Designing a nanobody against 3-hydroxyacyl-CoA dehydrogenase

The target is 3-hydroxyacyl-CoA dehydrogenase from a protostome animal, an enzyme of fatty acid breakdown. The chain used here may be just one domain of it.

Target sequence: MIFSDTPGFIVNRLLVPYLLEAVRMIERGDATAEDIDTAMKLGAGYPMGPIELLDYVGLDTSKYIVDGWKKRYPNEPSFKTSELLNKIVSEGKLGKKTGAGFYNYKK

The binder is a nanobody (VHH) of 126 residues, with three variable loops called CDR1, CDR2 and CDR3.

Starting sequence: QVQLVESGGGSVQAGGSLRLSCAASGNTEGVFSYGWFRQAPGKEREGVAALNLIMDKAYYADSVKGRFTVSLDNAKNTVYLQMNSLKPEDTALYYCAASDVILLANPLNERFYDYWGQGTQVTVSA

Folding the sequences together gives this model.
Amino acid sequence: MIFSDTPGFIVNRLLVPYLLEAVRMIERGDATAEDIDTAMKLGAGYPMGPIELLDYVGLDTSKYIVDGWKKRYPNEPSFKTSELLNKIVSEGKLGKKTGAGFYNYKK
Amino acid sequence: QVQLVESGGGSVQAGGSLRLSCAASGNTEGVFSYGWFRQAPGKEREGVAALNLIMDKAYYADSVKGRFTVSLDNAKNTVYLQMNSLKPEDTALYYCAASDVILLANPLNERFYDYWGQGTQVTVSA
Repeated sequence: MIFSDTPGFIVNRLLVPYLLEAVRMIERGDATAEDIDTAMKLGAGYPMGPIELLDYVGLDTSKYIVDGWKKRYPNEPSFKTSELLNKIVSEGKLGKKTGAGFYNYKK
Repeated sequence: QVQLVESGGGSVQAGGSLRLSCAASGNTEGVFSYGWFRQAPGKEREGVAALNLIMDKAYYADSVKGRFTVSLDNAKNTVYLQMNSLKPEDTALYYCAASDVILLANPLNERFYDYWGQGTQVTVSA
């Protein structure tokens, strides 16, 4: 088994499954978006939690990225698409740029 | 796939200014950082300035802080490097680069960049 050794590939290869699992935790009812983001910032020192990162990237862009990784690795369970992500995108809640995503950015 | 084309290089006397342009085309929606790198003859390529589009922040090498400004015109998909108070040590081949890496930190590391322009020469005479 051969993996790319570029730092950029490694970052995205690890980060994309991590972001998807955070969404799946919300889908399952394991935790709220706020609790996930707080836990990762305080517990792991992330400068931005995974759910707010998705909203900053844009949920349409995030879905495009996930779909690309799934196409590249079709048999890898860690890239399974999220129905919750798909639903939020279909509602036009694309993140900070639209004023709403997983969070509400309207005052 | 992202294509990058630099322009605006040339010769200038010390103290002068140049503005480099980098026209980006292709799948630019997946680009999260743009960077300017430079390589002088016989030296390793080094980071000059970069934009982290996720963090909405510009980063600069210490040697160019206060003199260079990086910016993006979203309408034109064009990255600029405004270079003021140029010095002979700024002489180099300048490269534009783009990254699809989801970075939460300083993107001035060429190893994060898979998309590169051909480079444009900047020559600063004493």

Residues are numbered sequentially along each chain, not by an antibody scheme. The site on the target is largely helical, taking in P7, G8, V11, N12, L15, V16 and L19 from one stretch and L53, Y56, V57, D60, T61, Y64 and I65 from another. Loops contribute M1, I2, T6, Y46, P47 and M48.

Every structure and outcome here is computed, with effects judged by comparing predicted interfaces, and nothing is measured. Each trial mutates the best design so far, called the parent, and is compared with it.

Trial 1 makes the mutation I102->V in CDR3 of the starting design. The isoleucine lies against target L15 and L53, and its backbone hydrogen bonds to target N12. How would you describe the impact of I102->V on predicted binding?

Result: Strongly negative, most likely, and the parent stays. The variant cannot be placed reliably on the target, so its contacts are unknown. Valine is only one carbon smaller, which suggests that this position needs a close hydrophobic fit against the target's leucines.

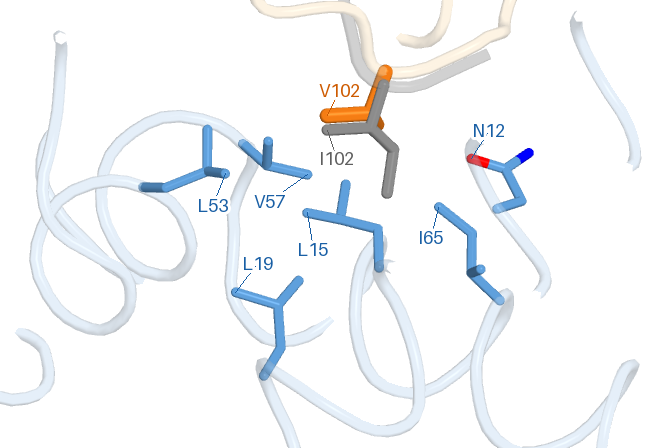
I102->V beside target N12, L15, L19, L53, V57 and I65, with the old side chain in gray, the new one in orange and target residues in blue. Each close-up shows one of several predicted models, with close polar atoms joined by dashes; some don't hold up in repeat predictions, and the text doesn't count them.

Trial 2 tests L104->A, also in CDR3. The leucine rests on target P47 and L53. Would L104->A help or hurt the modelled interaction with the target?

Result: Hurt, so the mutation is dropped. No dependable binding arrangement emerges. Alanine leaves only a methyl group, probably too little to cover the nonpolar patch that leucine fits in this parent.

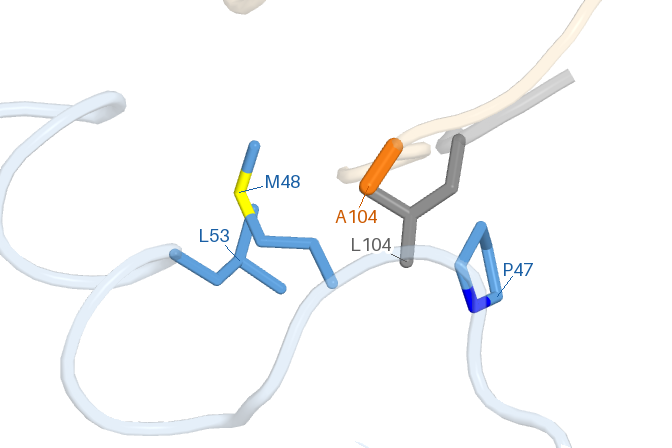
L104->A with target P47, M48 and L53.

Trial 3 introduces F112->R in CDR3, where the phenylalanine ring meets target P7. Does F112->R sacrifice predicted binding strength?

Result: Yes, a great deal of it, and F112 is kept. The position of the variant on the target is uncertain. Aromatic rings stack well against proline, and a flexible, charged arginine is presumably a poor substitute, though the ring may also support the loop itself.

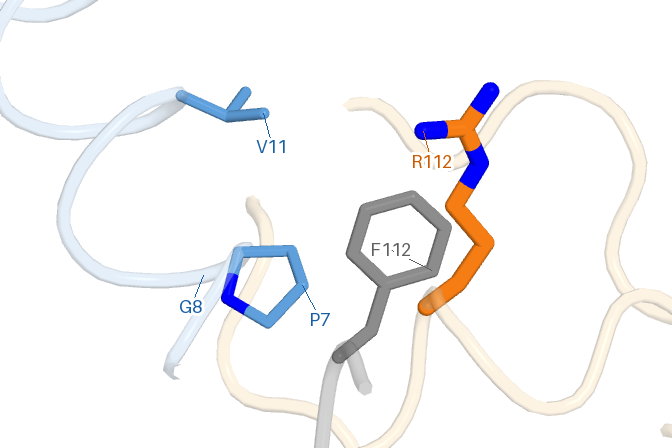
F112->R with target P7, G8 and V11.

Trial 4 combines L104->S and R111->P in CDR3. In the parent, L104 touches target P47 and L53, while R111 lies along target P7. Would you expect this pair to help the binder engage the target?

Result: No, it should hinder engagement, and neither mutation is kept. The prediction does not settle on a trustworthy complex. Serine is small and polar, and shrinking L104 is already unfavorable in trial 2. Proline may also constrain the loop's backbone, but the two effects cannot be separated.

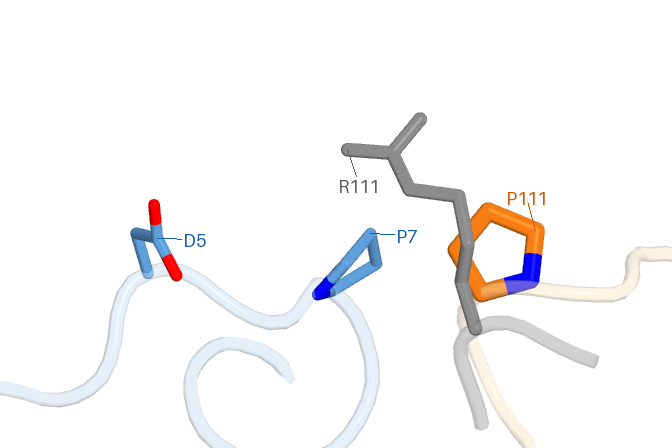
R111->P, one mutation of the pair, with target D5 and P7.

Trial 5 puts an aromatic ring in place of the leucine that contacts target P47 and L53. After the L104->F mutation, does predicted binding go down?

Result: Yes, it goes down, and the parent stays. F104 still touches P47 and L53 and also reaches target Y46, while the binder's own L53 gains a backbone hydrogen bond to target Y56. These added contacts do not explain the decline. With both smaller and larger replacements faring worse, leucine's shape seems to suit this parent best.

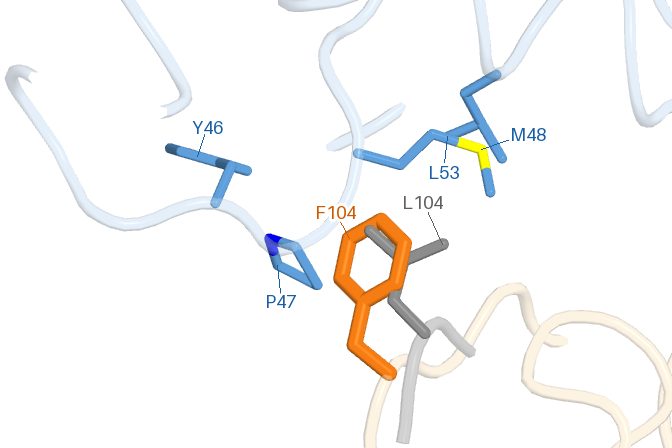
L104->F with target Y46, P47, M48 and L53.

Trial 6 tests I102->E, at the CDR3 position whose side chain meets target L15 and L53 and whose backbone bonds to target N12. Is the I102->E variant predicted to bind more tightly than the parent?

Result: No, predicted binding is far weaker, and I102 stays. The model finds no convincing placement for this variant. Burying a carboxylate among leucines would strip it of water without offering an opposite charge. Together with the valine result, this suggests that both size and hydrophobicity matter here.

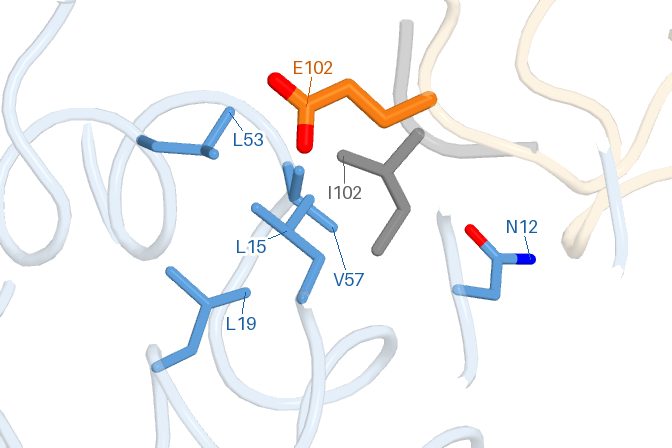
I102->E, with the variant laid onto the parent's pose, beside target N12, L15, L19, L53 and V57.

Trial 7 makes the mutation E29->R in CDR1. The glutamate only grazes target T61. How would you describe the impact of E29->R on predicted binding?

Result: Positive, most likely, and this variant becomes the parent. R29 lies against target T61 and Y64. Its long, flexible side chain probably helps by reaching the tyrosine ring. Removing a negative charge from the neighborhood of target D60 may contribute too.

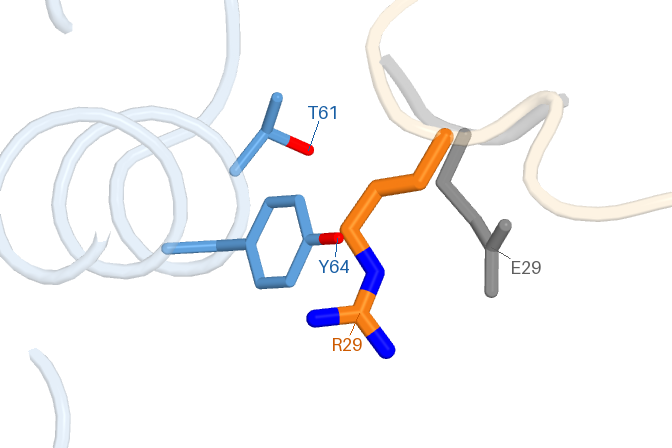
E29->R with target T61 and Y64.

Trial 8 pairs R111->S with D114->G in CDR3. R111 contacts target P7, and D114 just brushes target T6. Would these mutations help or hurt the modelled interaction?

Result: Neither, really, so the parent is retained. S111 still touches P7, and G114 makes no lasting contact with the target. Unless the two effects cancel, this parent seems to depend little on either original side chain.

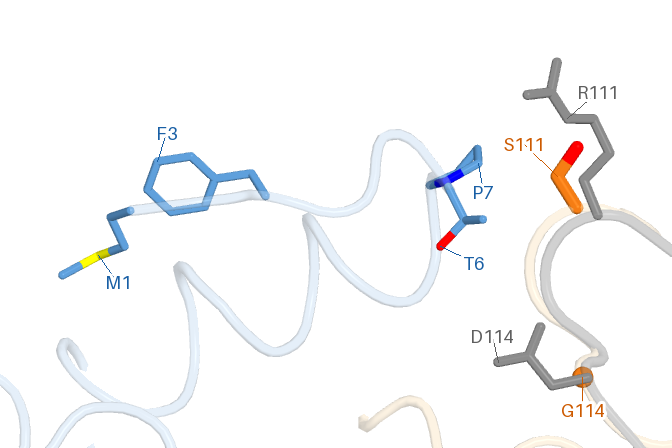
R111->S and D114->G with target M1, F3, T6 and P7.

Trial 9 introduces G30->F in CDR1. The glycine has no consistent contact with the target. Does G30->F sacrifice predicted binding strength?

Result: No, predicted strength improves, and the new parent carries both R29 and F30. The ring settles against target T61, Y64 and I65. Elsewhere, binder L104 picks up target Y46, and binder N27 loses a hydrogen bond to target Y64. The likely gain is that phenylalanine covers a largely nonpolar helix face that glycine leaves open, next to where binder F32 already sits.

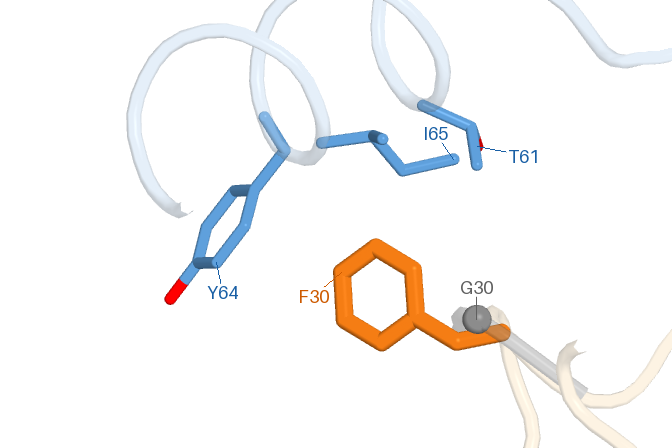
G30->F with target T61, Y64 and I65.

Trial 10 tests M55->F in CDR2. The methionine touches target P47 and M48. Would you expect M55->F to help this binder engage the target?

Result: No, predicted engagement seems unaffected, and M55 stays. F55 keeps M48 but gives up P47. Binder I54 gains contact with target Y56, and binder F112 with target V11. This looks like an even exchange at a position that accepts either hydrophobic side chain.

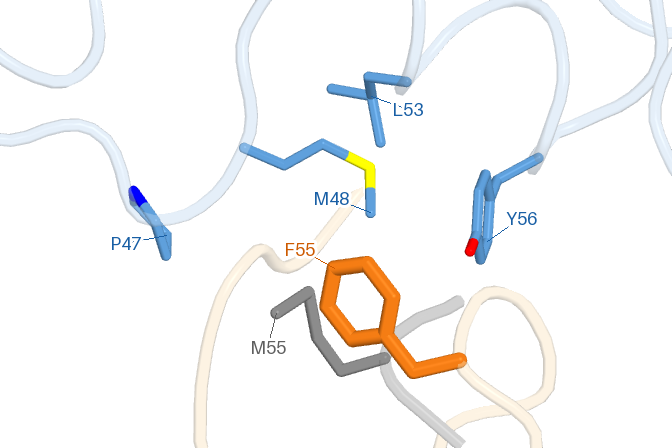
M55->F with target P47, M48, L53 and Y56.

Trial 11 combines S33->A in CDR1 with D56->E in CDR2. Neither original residue is in regular contact with the target. After these mutations, does predicted binding go down?

Result: No, it goes up instead, by a large margin, and both mutations join R29 and F30 in the parent. Neither A33 nor E56 makes lasting contact with the target, but the interface shifts. Binder R29 lies more consistently against target T61 and Y64, binder I54 meets target Y56, and binder L104 leaves target Y46, P47 and L53. The contacts do not readily explain so large a gain. An indirect effect on loop shape is plausible, and neither mutation can be credited alone.

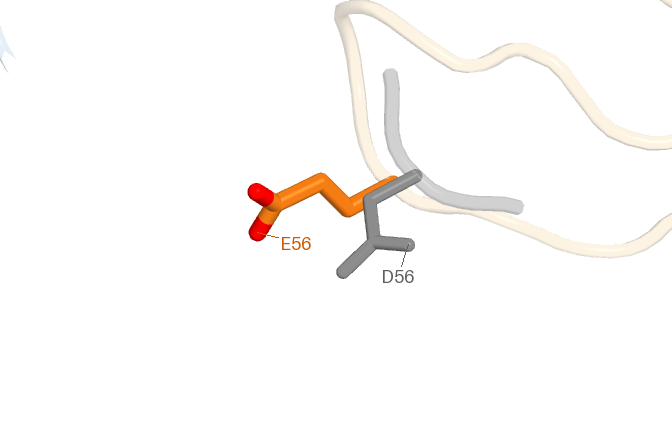
D56->E, one mutation of the pair, with no target residue close enough to be drawn.

Trial 12 makes the mutation A105->F in CDR3. The alanine has only a glancing contact with target P47. Is the A105->F variant predicted to bind more tightly than the parent?

Result: No, predicted binding is weaker, and A105 stays. F105 does rest against P47, but binder D100 loses its hydrogen bond to the backbone of target I2. Making room for the ring may displace CDR3, costing more than the new contact provides.

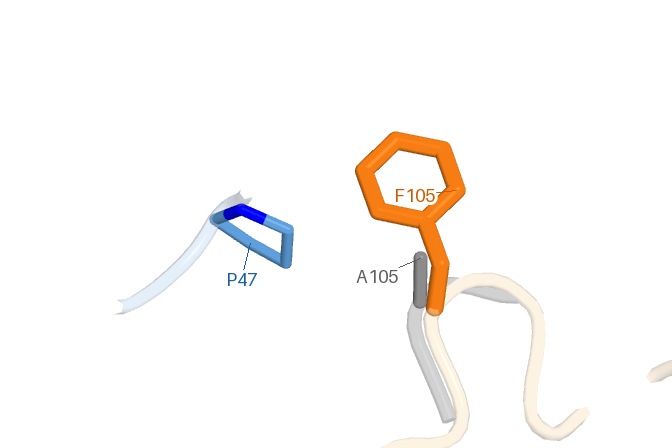
A105->F with target P47.

Trial 13 pairs V101->F with L103->W in CDR3. V101 sits against target G8 and V11, and L103 against target P47 and L53. How would you describe the impact of this pair on predicted binding?

Result: Strongly negative, most likely, and both are dropped. F101 touches target M1, G8, F9 and N12, while W103 moves over to target P7, G8 and V11. Binder I54 gains target M48 and L53, and binder I102 gains target V57. In CDR1, however, R29 loses its hold on target T61, and F30 loses target I65. The bulkier pair appears to force a different seating of the binder, though either ring could be responsible.

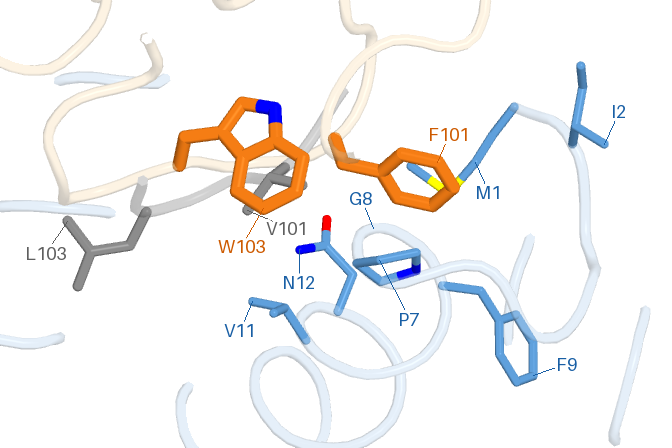
V101->F and L103->W with target M1, I2, P7, G8, F9, V11 and N12.

Trial 14 combines R29->M in CDR1 with Y115->L in CDR3. In the current parent, R29 forms a salt bridge with target D60, hydrogen bonds to T61, and lies against T61 and Y64. Y115 touches target I2. Would these mutations help or hurt the modelled interaction?

Result: Neither, really, and the parent is retained. M29 keeps only the contact with Y64, and L115 no longer holds on to the target. The lost interactions may be worth little, although one mutation could be masking the other.

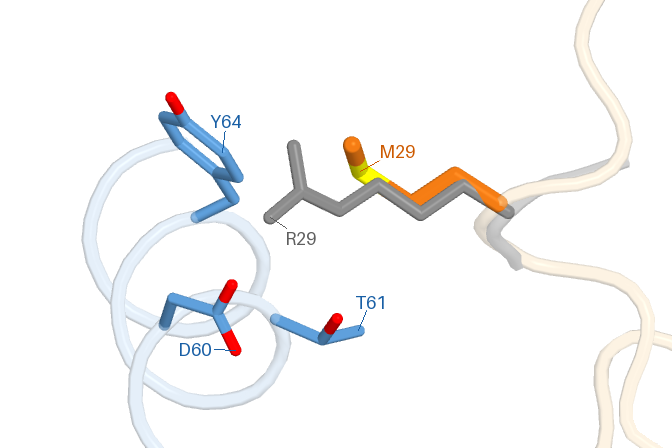
R29->M, one mutation of the pair, with target D60, T61 and Y64.

Trial 15 tests R29->M alone, replacing the arginine that engages target D60, T61 and Y64. Does R29->M sacrifice predicted binding strength?

Result: No, predicted strength is preserved, but without a gain R29 stays. M29 touches Y64, and binder F30 loses contact with target T61. The salt bridge therefore seems dispensable, perhaps because water competes for exposed charges, and a long, unbranched side chain reaching Y64 appears sufficient. Comparison with trial 14 suggests that Y115->L also matters little.

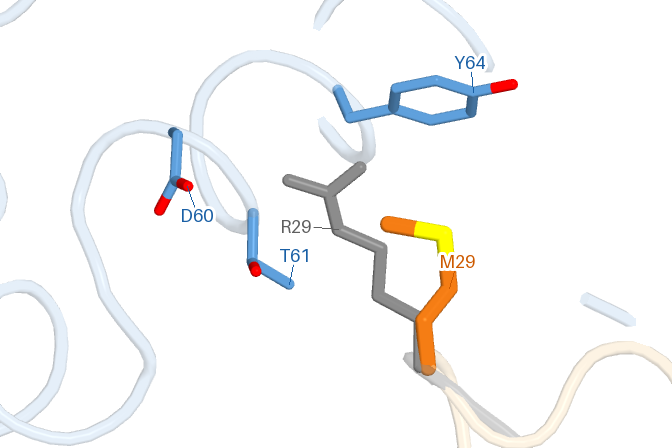
R29->M with target D60, T61 and Y64.

Trial 16 pairs R29->D with D114->N. R29 engages target D60, T61 and Y64, while D114 in this parent touches target I2 and T6 and hydrogen bonds to T6. Would you expect this pair to help the binder engage the target?

Result: No, it should greatly hinder engagement, and the parent stays. D29 only skims T61, and N114 has no persistent target contact. The binder also loses the contacts of I54 with target Y56 and I102 with target N12, plus the hydrogen bond from D100 to target I2. New contacts of binder I54 with target L53, and of binder L104 with target P47 and L53, do not compensate. Aspartate is probably too short to reach Y64 and may repel D60, but D114->N could share the blame.

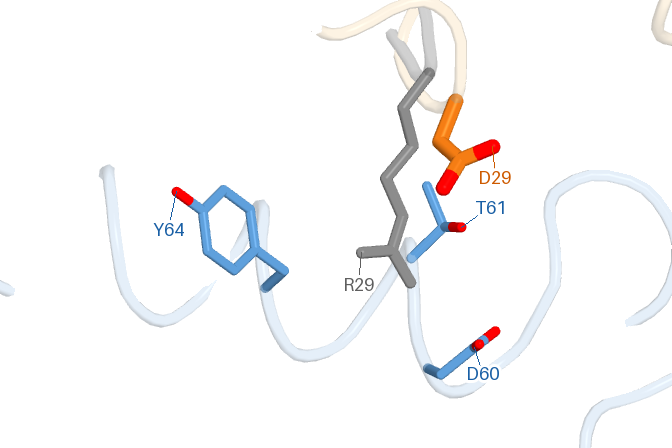
R29->D, one mutation of the pair, with target D60, T61 and Y64.

Trial 17 puts leucine in place of the arginine that contacts target D60, T61 and Y64. After the R29->L mutation, does predicted binding go down?

Result: Yes, it goes down sharply, and R29 is kept. L29 makes only slight contact with T61 and misses Y64. In CDR3, D100 loses its hydrogen bond to target I2, and D114 loses both its bond and its packing with target T6. Since uncharged methionine is tolerated, lost charge alone is an unlikely cause. The shorter, branched leucine probably lacks the necessary reach.

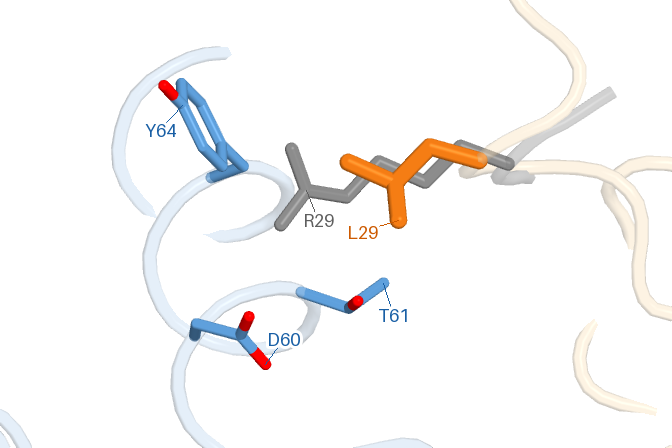
R29->L with target D60, T61 and Y64.

The best design overall is the one from trial 11, carrying E29->R, G30->F, S33->A and D56->E. It is predicted to bind far better than the starting design, and its interface is modelled with confidence.

Final sequence: QVQLVESGGGSVQAGGSLRLSCAASGNTRFVFAYGWFRQAPGKEREGVAALNLIMEKAYYADSVKGRFTVSLDNAKNTVYLQMNSLKPEDTALYYCAASDVILLANPLNERFYDYWGQGTQVTVSA

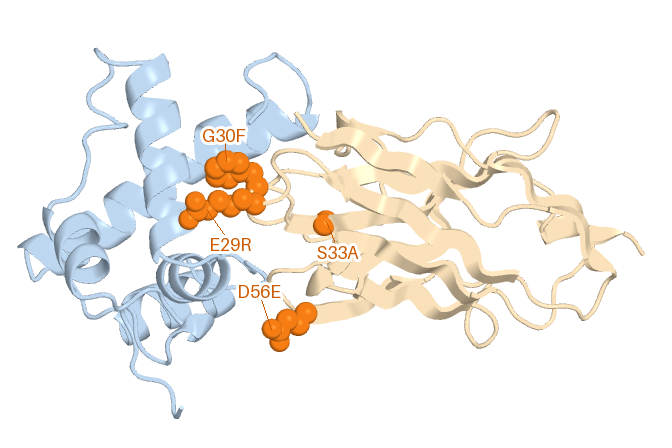
The whole final complex, with the target in pale blue, the binder in pale orange and the side chains that differ from the start as orange spheres.

Against this target, the predictions favor a closely fitted, mostly hydrophobic interface. In CDR3 they favor isoleucine at 102 against target L15 and L53, with its backbone bonded to target N12, and phenylalanine at 112 against target P7. Binder V101 covers target G8 and V11, L103 covers target P47 and L53, and D100 bonds to the backbone of target I2. Leucine is preferred at 104 in the starting design, although it leaves the interface in the final one.

In CDR1, the predictions favor phenylalanine at 30, which joins F32 on the helix face around target T61 and I65. Position 29 does best with a long, flexible side chain that reaches target Y64, either arginine or methionine. In CDR2, I54 meets target Y56 and V57. A33 and E56 are favored as a pair despite making no steady contact, while binder positions 55, 111 and 115 appear to allow some variation.

The predictions argue against shrinking 102, putting charge at 102 or 112, and placing leucine or an acidic residue at 29. They also disfavor extra aromatic bulk in CDR3 at 104, at 105, or at 101 and 103 together, even when it creates new contacts.